Target, a response regulator from an Elusimicrobiota bacterium (possibly a single domain of it): MSGTVLIVEDDPSIREMMQEALAAQGHSAMVAASGEEALTLLEIRPVDLVIMDLRMPGMNGVETAIAMKHRWPHRPIILCTVCEEWRVREHIGRSIQAYLPKPFTFHQLKDTVETTLAGVP

Starting binder, a 66-residue miniprotein: MSEENFRIVDRRLRELKRAVENGEIEDLVIFARLLGGIKALAESPEQKREIRRVHREWLERQKEKQ

Modelled complex:
């Protein structure tokens, strides 16, 4: 199942690599370097799924995820995060459809995206 | 331009290329950071071309894994 994915990631090397990996997997990928840029893009362009870095300078992924769920409550969000998943769950609860722990492989990215797009529990 | 940067890029690129050929790098984030560090220093058109080649080879190897 293919889809349009928005990648919200402040590291340009990781952002570019994820975009190319998703394209190689048959998805369309859009990118944003910040939560604010991502929110602006979502106002004008539909996406099927958002992958969001938890830790970004200035605005964190939790704040951005809450804002996105307020505006687009049905759009799935994957949090891409370094350790301490339990801390994230305490702050976000059920708003996040999946976690993609860093570091991750090409296939972990593929499997997480495809599972989320399919809506599998 | 730095002659030191040219030598650093050349060495790191050879090491990365060997690691990719040997299947030693499966992690996307790690590969992205290694390649990104090399790209930040590369000034030579030849080095930039080799960077793109190594990137494509890594990606193709990941696609072939099942």
């Amino acid at each position: 199942m293919s889809g349009t994915v928005l990648i919200v990631e402040d590291d340009p090397s990781i952002r570019e690599m994820m975009q190319e990996a998703l394209a190689a997997q048959g998805h369309s990928a859009m990118v944003a370097a910040s939560g604010e840029e991502a929110l602006t893009l979502l106002e004008i362009r539909p996406v099927d799924l958002v992958i969001m870095d938890l830790r970004m300078p200035g605005m964190n992924g939790v704040e951005t995820a809450i804002a996105m769920k307020h505006r687009w409550p049905h759009r799935p969000i994957i949090l891409c995060t370094v350790c301490e998943e339990w801390r994230v769950r305490e702050h976000i609860g059920r708003s996040i459809q999946a976690y993609l722990p860093k570091p991750f492989t090409f296939h972990q990215l593929k499997d997480t995206v495809e599972t989320t797009l399919a809506g599998v529990p | 331009m730095s002659e030191e940067n040219f030598r650093i890029v050349d060495r790191r690129l050879r090491e990365l290329k060997r690691a990719v050929e040997n299947g030693e790098i499966e992690d996307l984030v790690i590969f992205a950071r290694l390649l990104g560090g090399i790209k930040a220093l590369a000034e030579s058109p030849e080095q930039k071309r080799e960077i793109r080649r190594v990137h494509r080879e890594w990606l193709e190897r990941q696609k072939e894994k099942q």

The site on the target combined a helical stretch (S13, I14, E16, M17, M18, E20, A21 and A24), loop residues (D11 and K102 to T105) and a further helix carrying F106, H107 and L109. The binder met it with its second and third helices and the loop residue D27. All structures and binding outcomes described here were computed, and none was measured. Each candidate was made from the parent sequence, the best design up to that point, and was compared with it.

The first candidate, Q62T, was a far poorer predicted binder. Q62, in the binder's third helix, had rested against target F106 while its backbone formed a hydrogen bond to target H107. With threonine, no reliable complex emerged. A short, branched side chain may have been unable to cover the aromatic ring, and threonine also tends to sit poorly in helices.

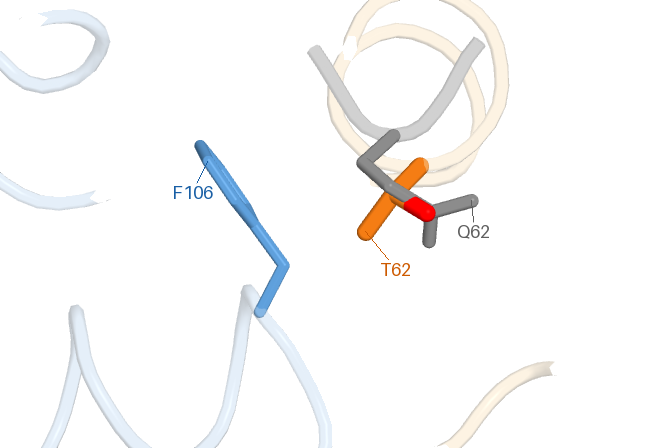
Q62T beside target F106, with the old side chain in gray, the new one in orange and target residues in blue. Each close-up shows one of several predicted models, with close polar atoms joined by dashes; a bond that most other predictions lack is treated as absent in the text.

With K63F, predicted affinity fell. The neighbouring binder lysine had lain against target A24 and F106, and phenylalanine kept both partners. Binder H55 and L59 even gained contacts with target E20 and A21, respectively, so the contacts did not explain the decline.

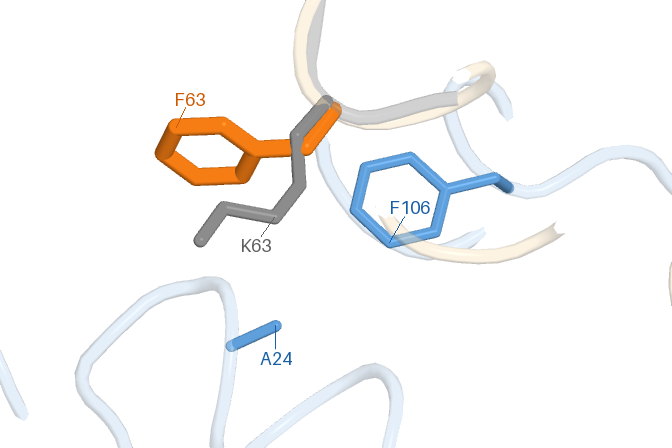
K63F with target A24 and F106.

A32T was predicted to impair binding severely. A32, in the binder's second helix, had nestled among target S13, I14 and M17, and the threonine variant could not be placed on the target with confidence. Alanine offers only a methyl group, so a branched, partly polar substitute may have fitted badly where the helices came close.

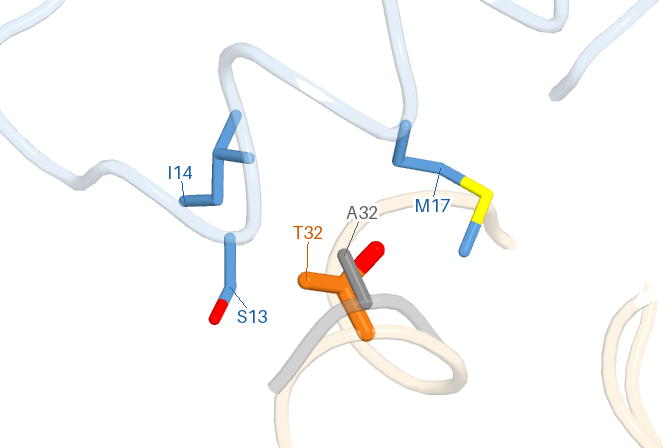
A32T among target S13, I14 and M17.

A32S also made the modelled interaction much weaker and left the binding geometry uncertain. Serine is scarcely larger than alanine, so bulk alone was an unlikely cause. Its hydroxyl may have been unwelcome beside the nonpolar target residues I14 and M17, and serine supports a helix less well.

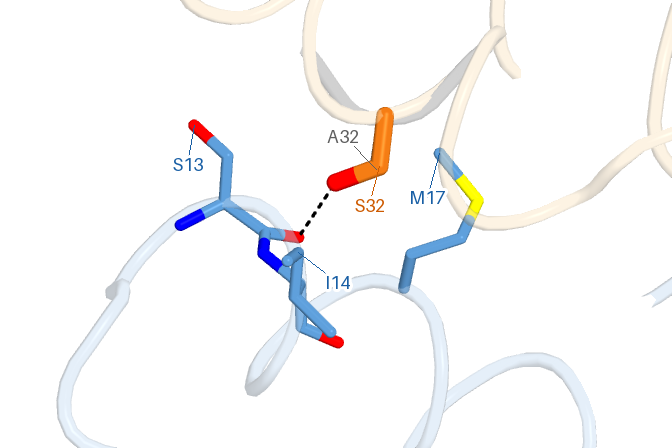
A32S with target S13, I14 and M17.

Predicted affinity dropped steeply with A32Y, again without a dependable complex. A tyrosine ring in place of the methyl group would plausibly have held the binder away from target S13, I14 and M17. The position appeared to need a side chain both small and nonpolar.

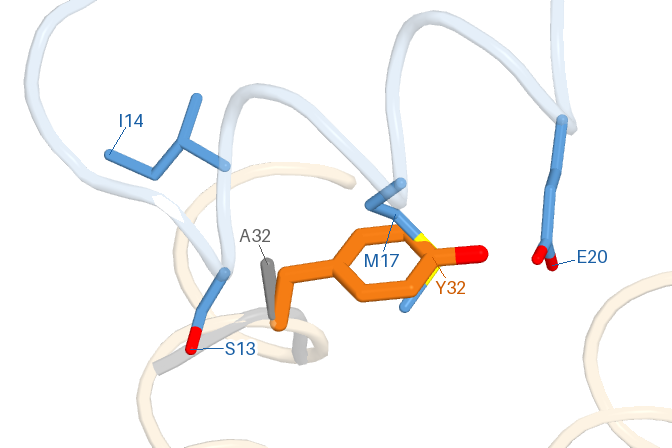
A32Y, laid onto the earlier design's pose, with target S13, I14, M17 and E20.

Q62M was predicted to diminish binding greatly, and no credible arrangement remained to show contacts with target F106 or H107. Methionine is about as long as glutamine and favors helices, so shortness and branching could not account for both replacements here. A long side chain with a polar end may have mattered, although the original hydrogen bond came from the backbone.

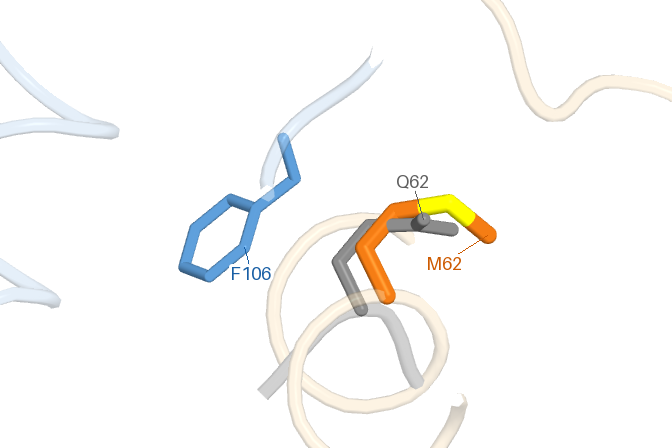
Q62M beside target F106.

L28K gave a much poorer predicted binder, whose position on the target was unresolved. Binder L28 had lain against target M17 and F104 and shared a backbone-to-backbone hydrogen bond with F104. Lysine would have brought a charge into these hydrophobic surroundings, probably at a high cost in lost hydration.

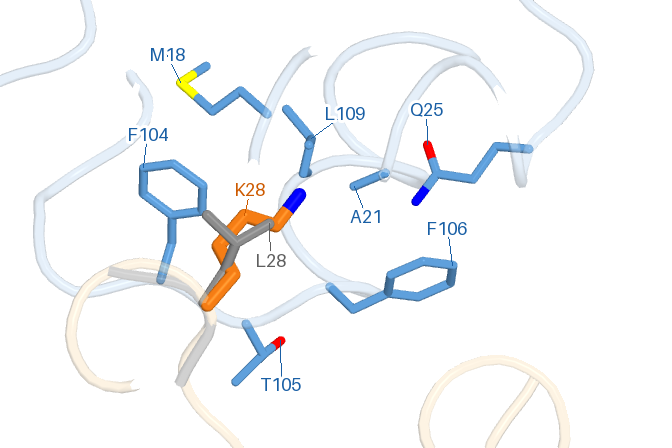
L28K, laid onto the earlier design's pose, with target M18, A21, Q25, F104, T105, F106 and L109.

The modelled interaction got weaker with K63W. Tryptophan kept the lysine's contact with target F106, gave up A24 and reached Q25 and K110. As with phenylalanine, binder H55 and L59 picked up target E20 and A21. Neither aromatic residue turned added contact into a predicted gain, perhaps because a flexible, charged side chain better suited this edge of the site.

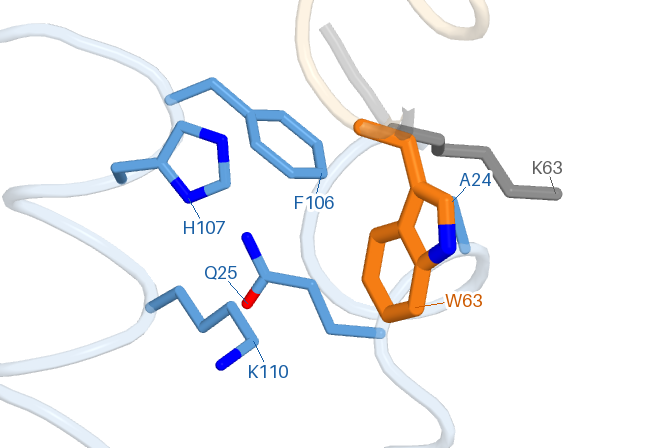
K63W with target A24, Q25, F106, H107 and K110.

V29A+K63L sharply lowered predicted affinity and yielded no trustworthy complex. Binder V29 had fitted against target I14, P103 and F104, a space that alanine would have filled less completely. Leucine meanwhile removed the charge from the binder position next to target A24 and F106. Either replacement, or both, could have been responsible.

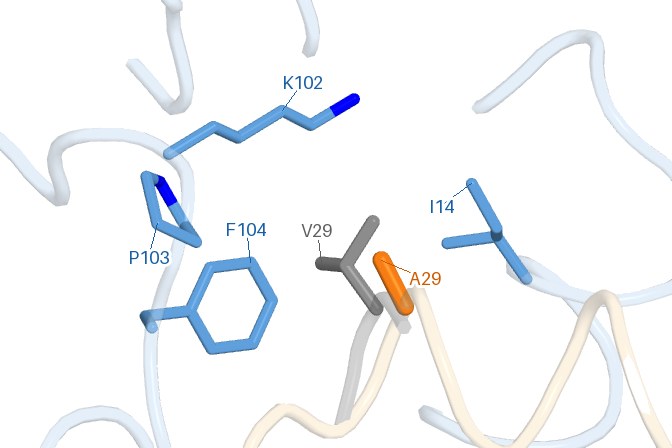
V29A with target I14, K102, P103 and F104.

V29T+Q62R was predicted to impair binding. Threonine preserved valine's contacts with target I14, P103 and F104, while arginine preserved the contact with F106 and the backbone hydrogen bond to H107. Binder L59 additionally reached target A21. With the old contacts intact, the structure offered no clear reason for the loss.

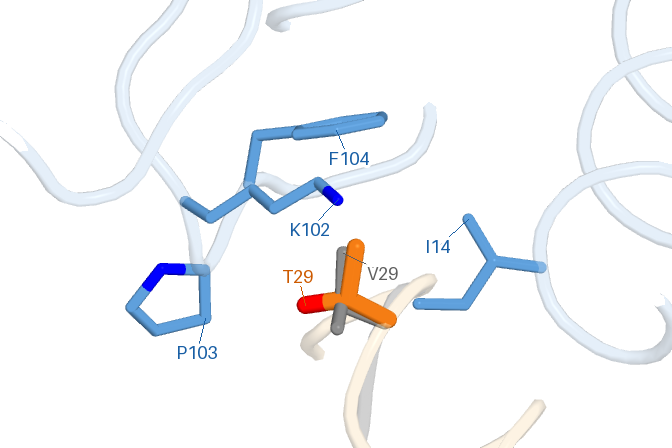
V29T beside target I14, K102, P103 and F104.

L59D+K63L made the modelled interaction far weaker, and the binder's placement became doubtful. Binder L59 and K63 had both leaned on target F106. Aspartate is a poor partner for a phenyl ring and might also have been repelled by nearby target E20, but its effect could not be separated from that of K63L.

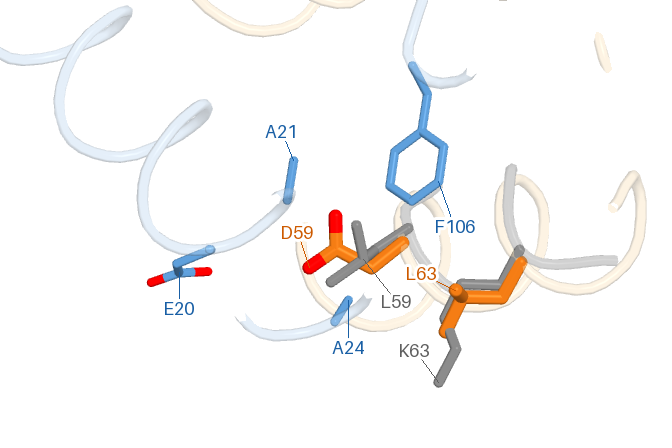
L59D and K63L with target E20, A21, A24 and F106.

V29T alone was a better predicted binder and became the parent sequence. Threonine, which has nearly the shape of valine, kept the contacts with target I14, P103 and F104 and added a hydrogen bond to the F104 backbone. Binder L28 also came against target T105. A hydroxyl probably suited this spot because the target loop offered a backbone partner beside its nonpolar side chains. The result pointed to Q62R as the liability in the earlier pair, where this hydrogen bond had not appeared.

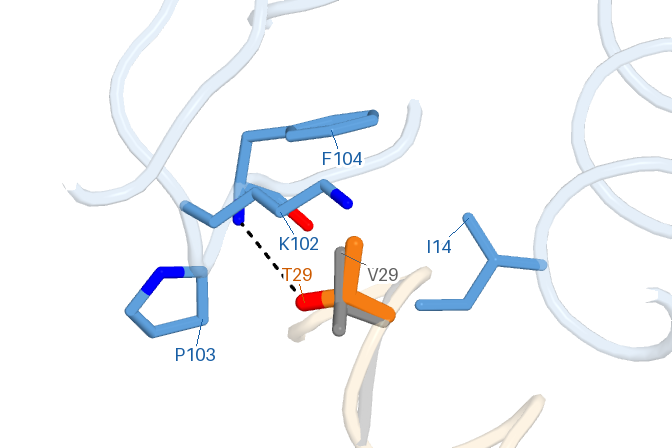
V29T with target I14, K102, P103 and F104.

D27S+H55A was predicted to boost binding further, and both replacements were carried forward. In the parent sequence, binder D27 lay against target P103 and F104 but had lost its initial hydrogen bond to the F104 backbone. Serine gave up the packing and restored that bond. Binder H55 had touched target M17 and formed a hydrogen bond to E20, whereas alanine only grazed them, and binder L59 now reached target E20 and A21. Removing the histidine may have let the third helix settle closer, although neither replacement was tested alone.

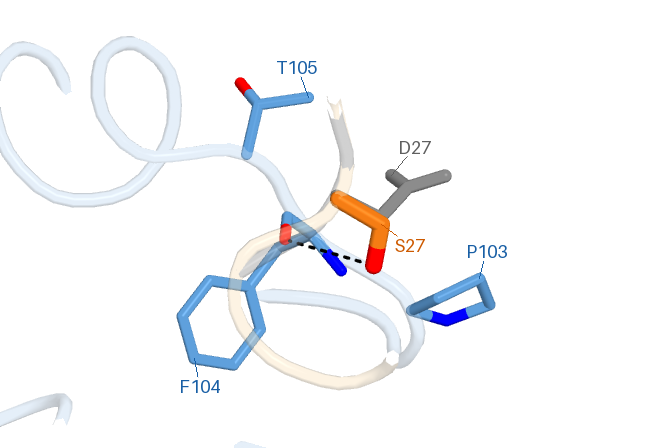
D27S with target P103, F104 and T105.

Predicted affinity fell with L59F. Binder L59 by then touched target M17, E20, A21 and F106, and phenylalanine met the same residues. The contacts gave no explanation, though a rigid, flat ring may have fitted this hollow less comfortably than leucine.

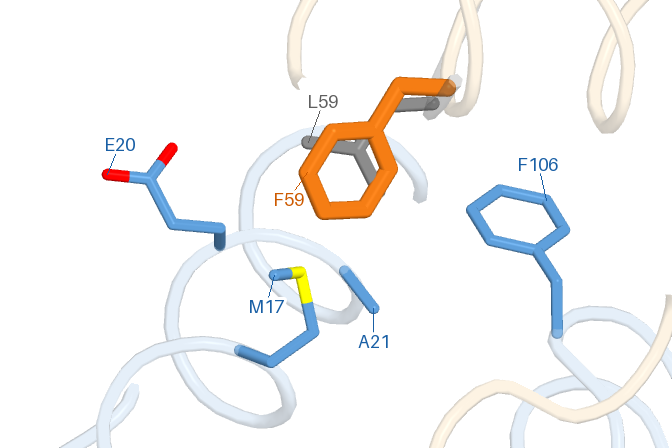
L59F among target M17, E20, A21 and F106.

A32L+A55T was a far poorer predicted binder, with no well-defined complex. Binder A32 had sat against target I14 and M17, while A55 had only skimmed M17 and E20. Leucine is nonpolar but much larger than alanine, so crowding at position 32 would agree with the earlier results. A55T may also have contributed.

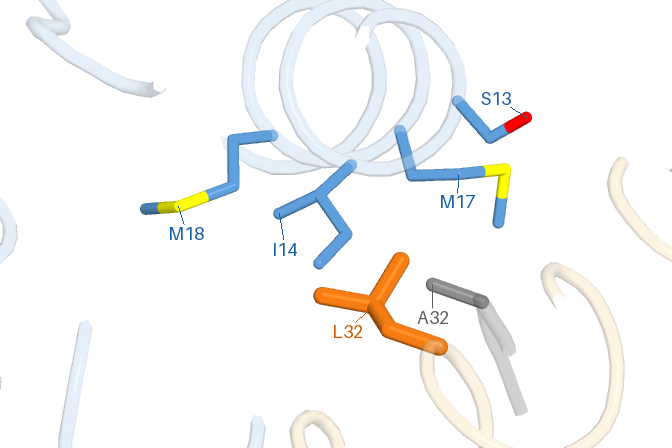
A32L with target S13, I14, M17 and M18.

F31M+K65Q left predicted binding essentially unchanged and was not retained. Methionine made only glancing contact with target M17, where binder F31 had rested more fully. At binder position 65, glutamine remained as marginal to target H107 as lysine had been. Unless the two effects cancelled, neither original side chain was essential.

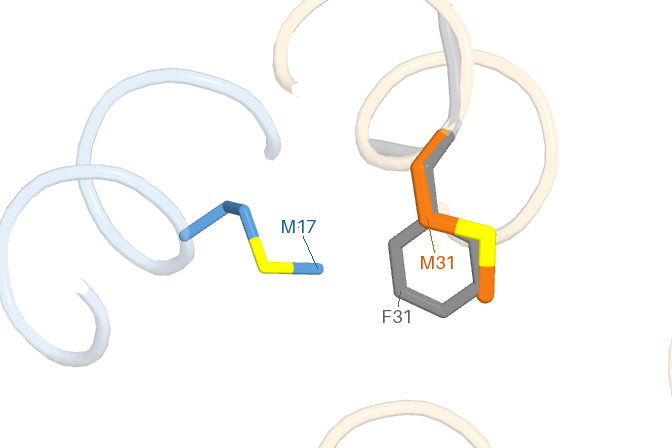
F31M beside target M17.

A32Y+K63F was predicted to diminish binding drastically, and the complex could not be modelled reliably. It placed rings where binder A32 had met target I14 and M17 and where K63 had met A24 and F106. Each replacement had been unfavorable alone, and the improved parent sequence did not accommodate them together.

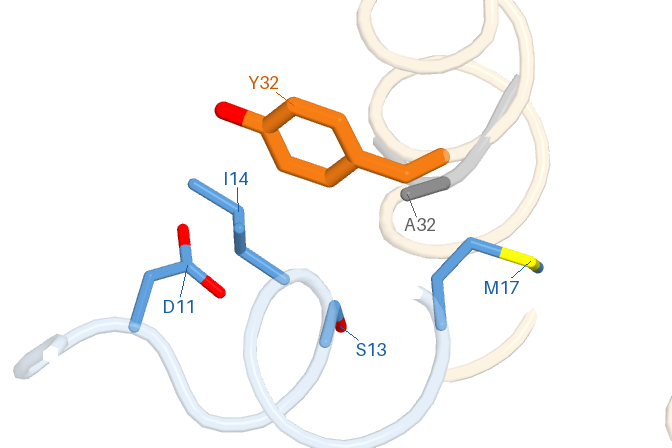
A32Y with target D11, S13, I14 and M17.

With A32M+K39W, the modelled interaction got much weaker. Methionine kept alanine's contacts with target I14 and M17 and extended to M18. Tryptophan abolished the salt bridge between binder K39 and target E16, and merely brushed S13. Elsewhere, binder L28 gained target F106 and L109, T29 gained K102, and I30 lost P103. This suggested that the second helix had shifted around the longer side chain, but the cost could not be divided between that shift and the missing charge pair.

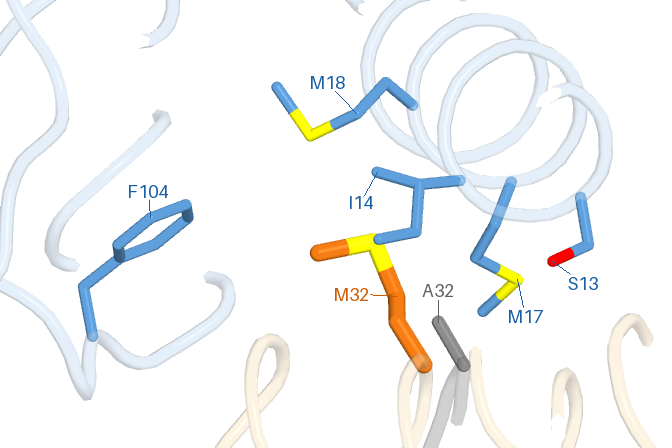
A32M with target S13, I14, M17, M18 and F104.

T29V+G36A lowered predicted affinity. Valine still touched target I14, P103 and F104, but the hydrogen bonds to the F104 backbone, by then made by both the side chain and the backbone of binder T29, disappeared. Binder L28 exchanged target T105 for M18, and R33 lost target I14. Alanine at binder position 36, like glycine, hardly reached target S13. The decline was consistent with the earlier benefit of threonine, although a cost from G36A could not be excluded.

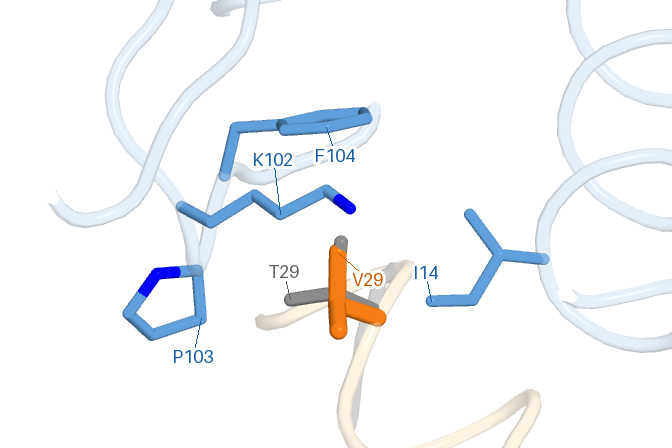
T29V with target I14, K102, P103 and F104.

The best design overall carried D27S+V29T+H55A and was a far better predicted binder than the starting sequence, with a confidently modelled interface.

Final binder: MSEENFRIVDRRLRELKRAVENGEIESLTIFARLLGGIKALAESPEQKREIRRVAREWLERQKEKQ

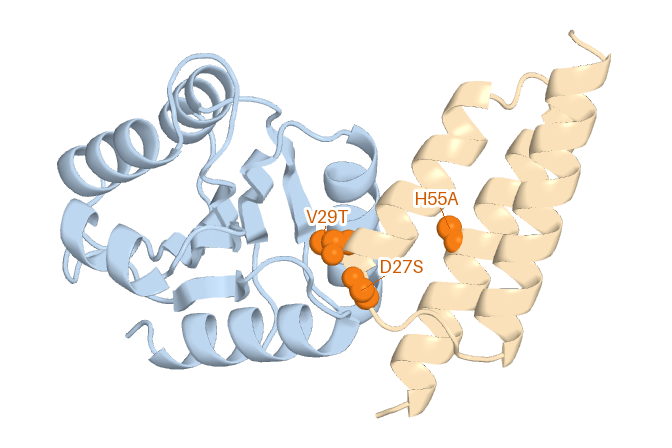
The whole final complex, with the target in pale blue, the binder in pale orange and the side chains that differ from the start as orange spheres.

Against this target, the predictions favored a binder that hydrogen-bonded to the backbone of target F104 while covering the nonpolar surface around I14, M17 and F106. Binder S27, L28 and T29 supplied those bonds. Position 29 was best served by threonine, combining valine's shape with a hydroxyl, and position 28 by hydrophobic leucine rather than charged lysine. Position 32, facing target I14 and M17, called for alanine, since every larger or more polar residue tried there came with a large predicted loss.

In the binder's third helix, the predictions favored leucine at 59, glutamine at 62 and lysine at 63 around target F106, with alanine at 55 supported only in combination with S27. Binder R33 and K39 formed salt bridges with target D11 and E16, though their separate worth was not established and R33 also lay near the like charge of target K102. The changes to avoid were bulk or polarity at 32, charge at 28, threonine, methionine or arginine at 62, and aromatic rings at 59 or 63, which kept or added contacts yet lowered predicted affinity.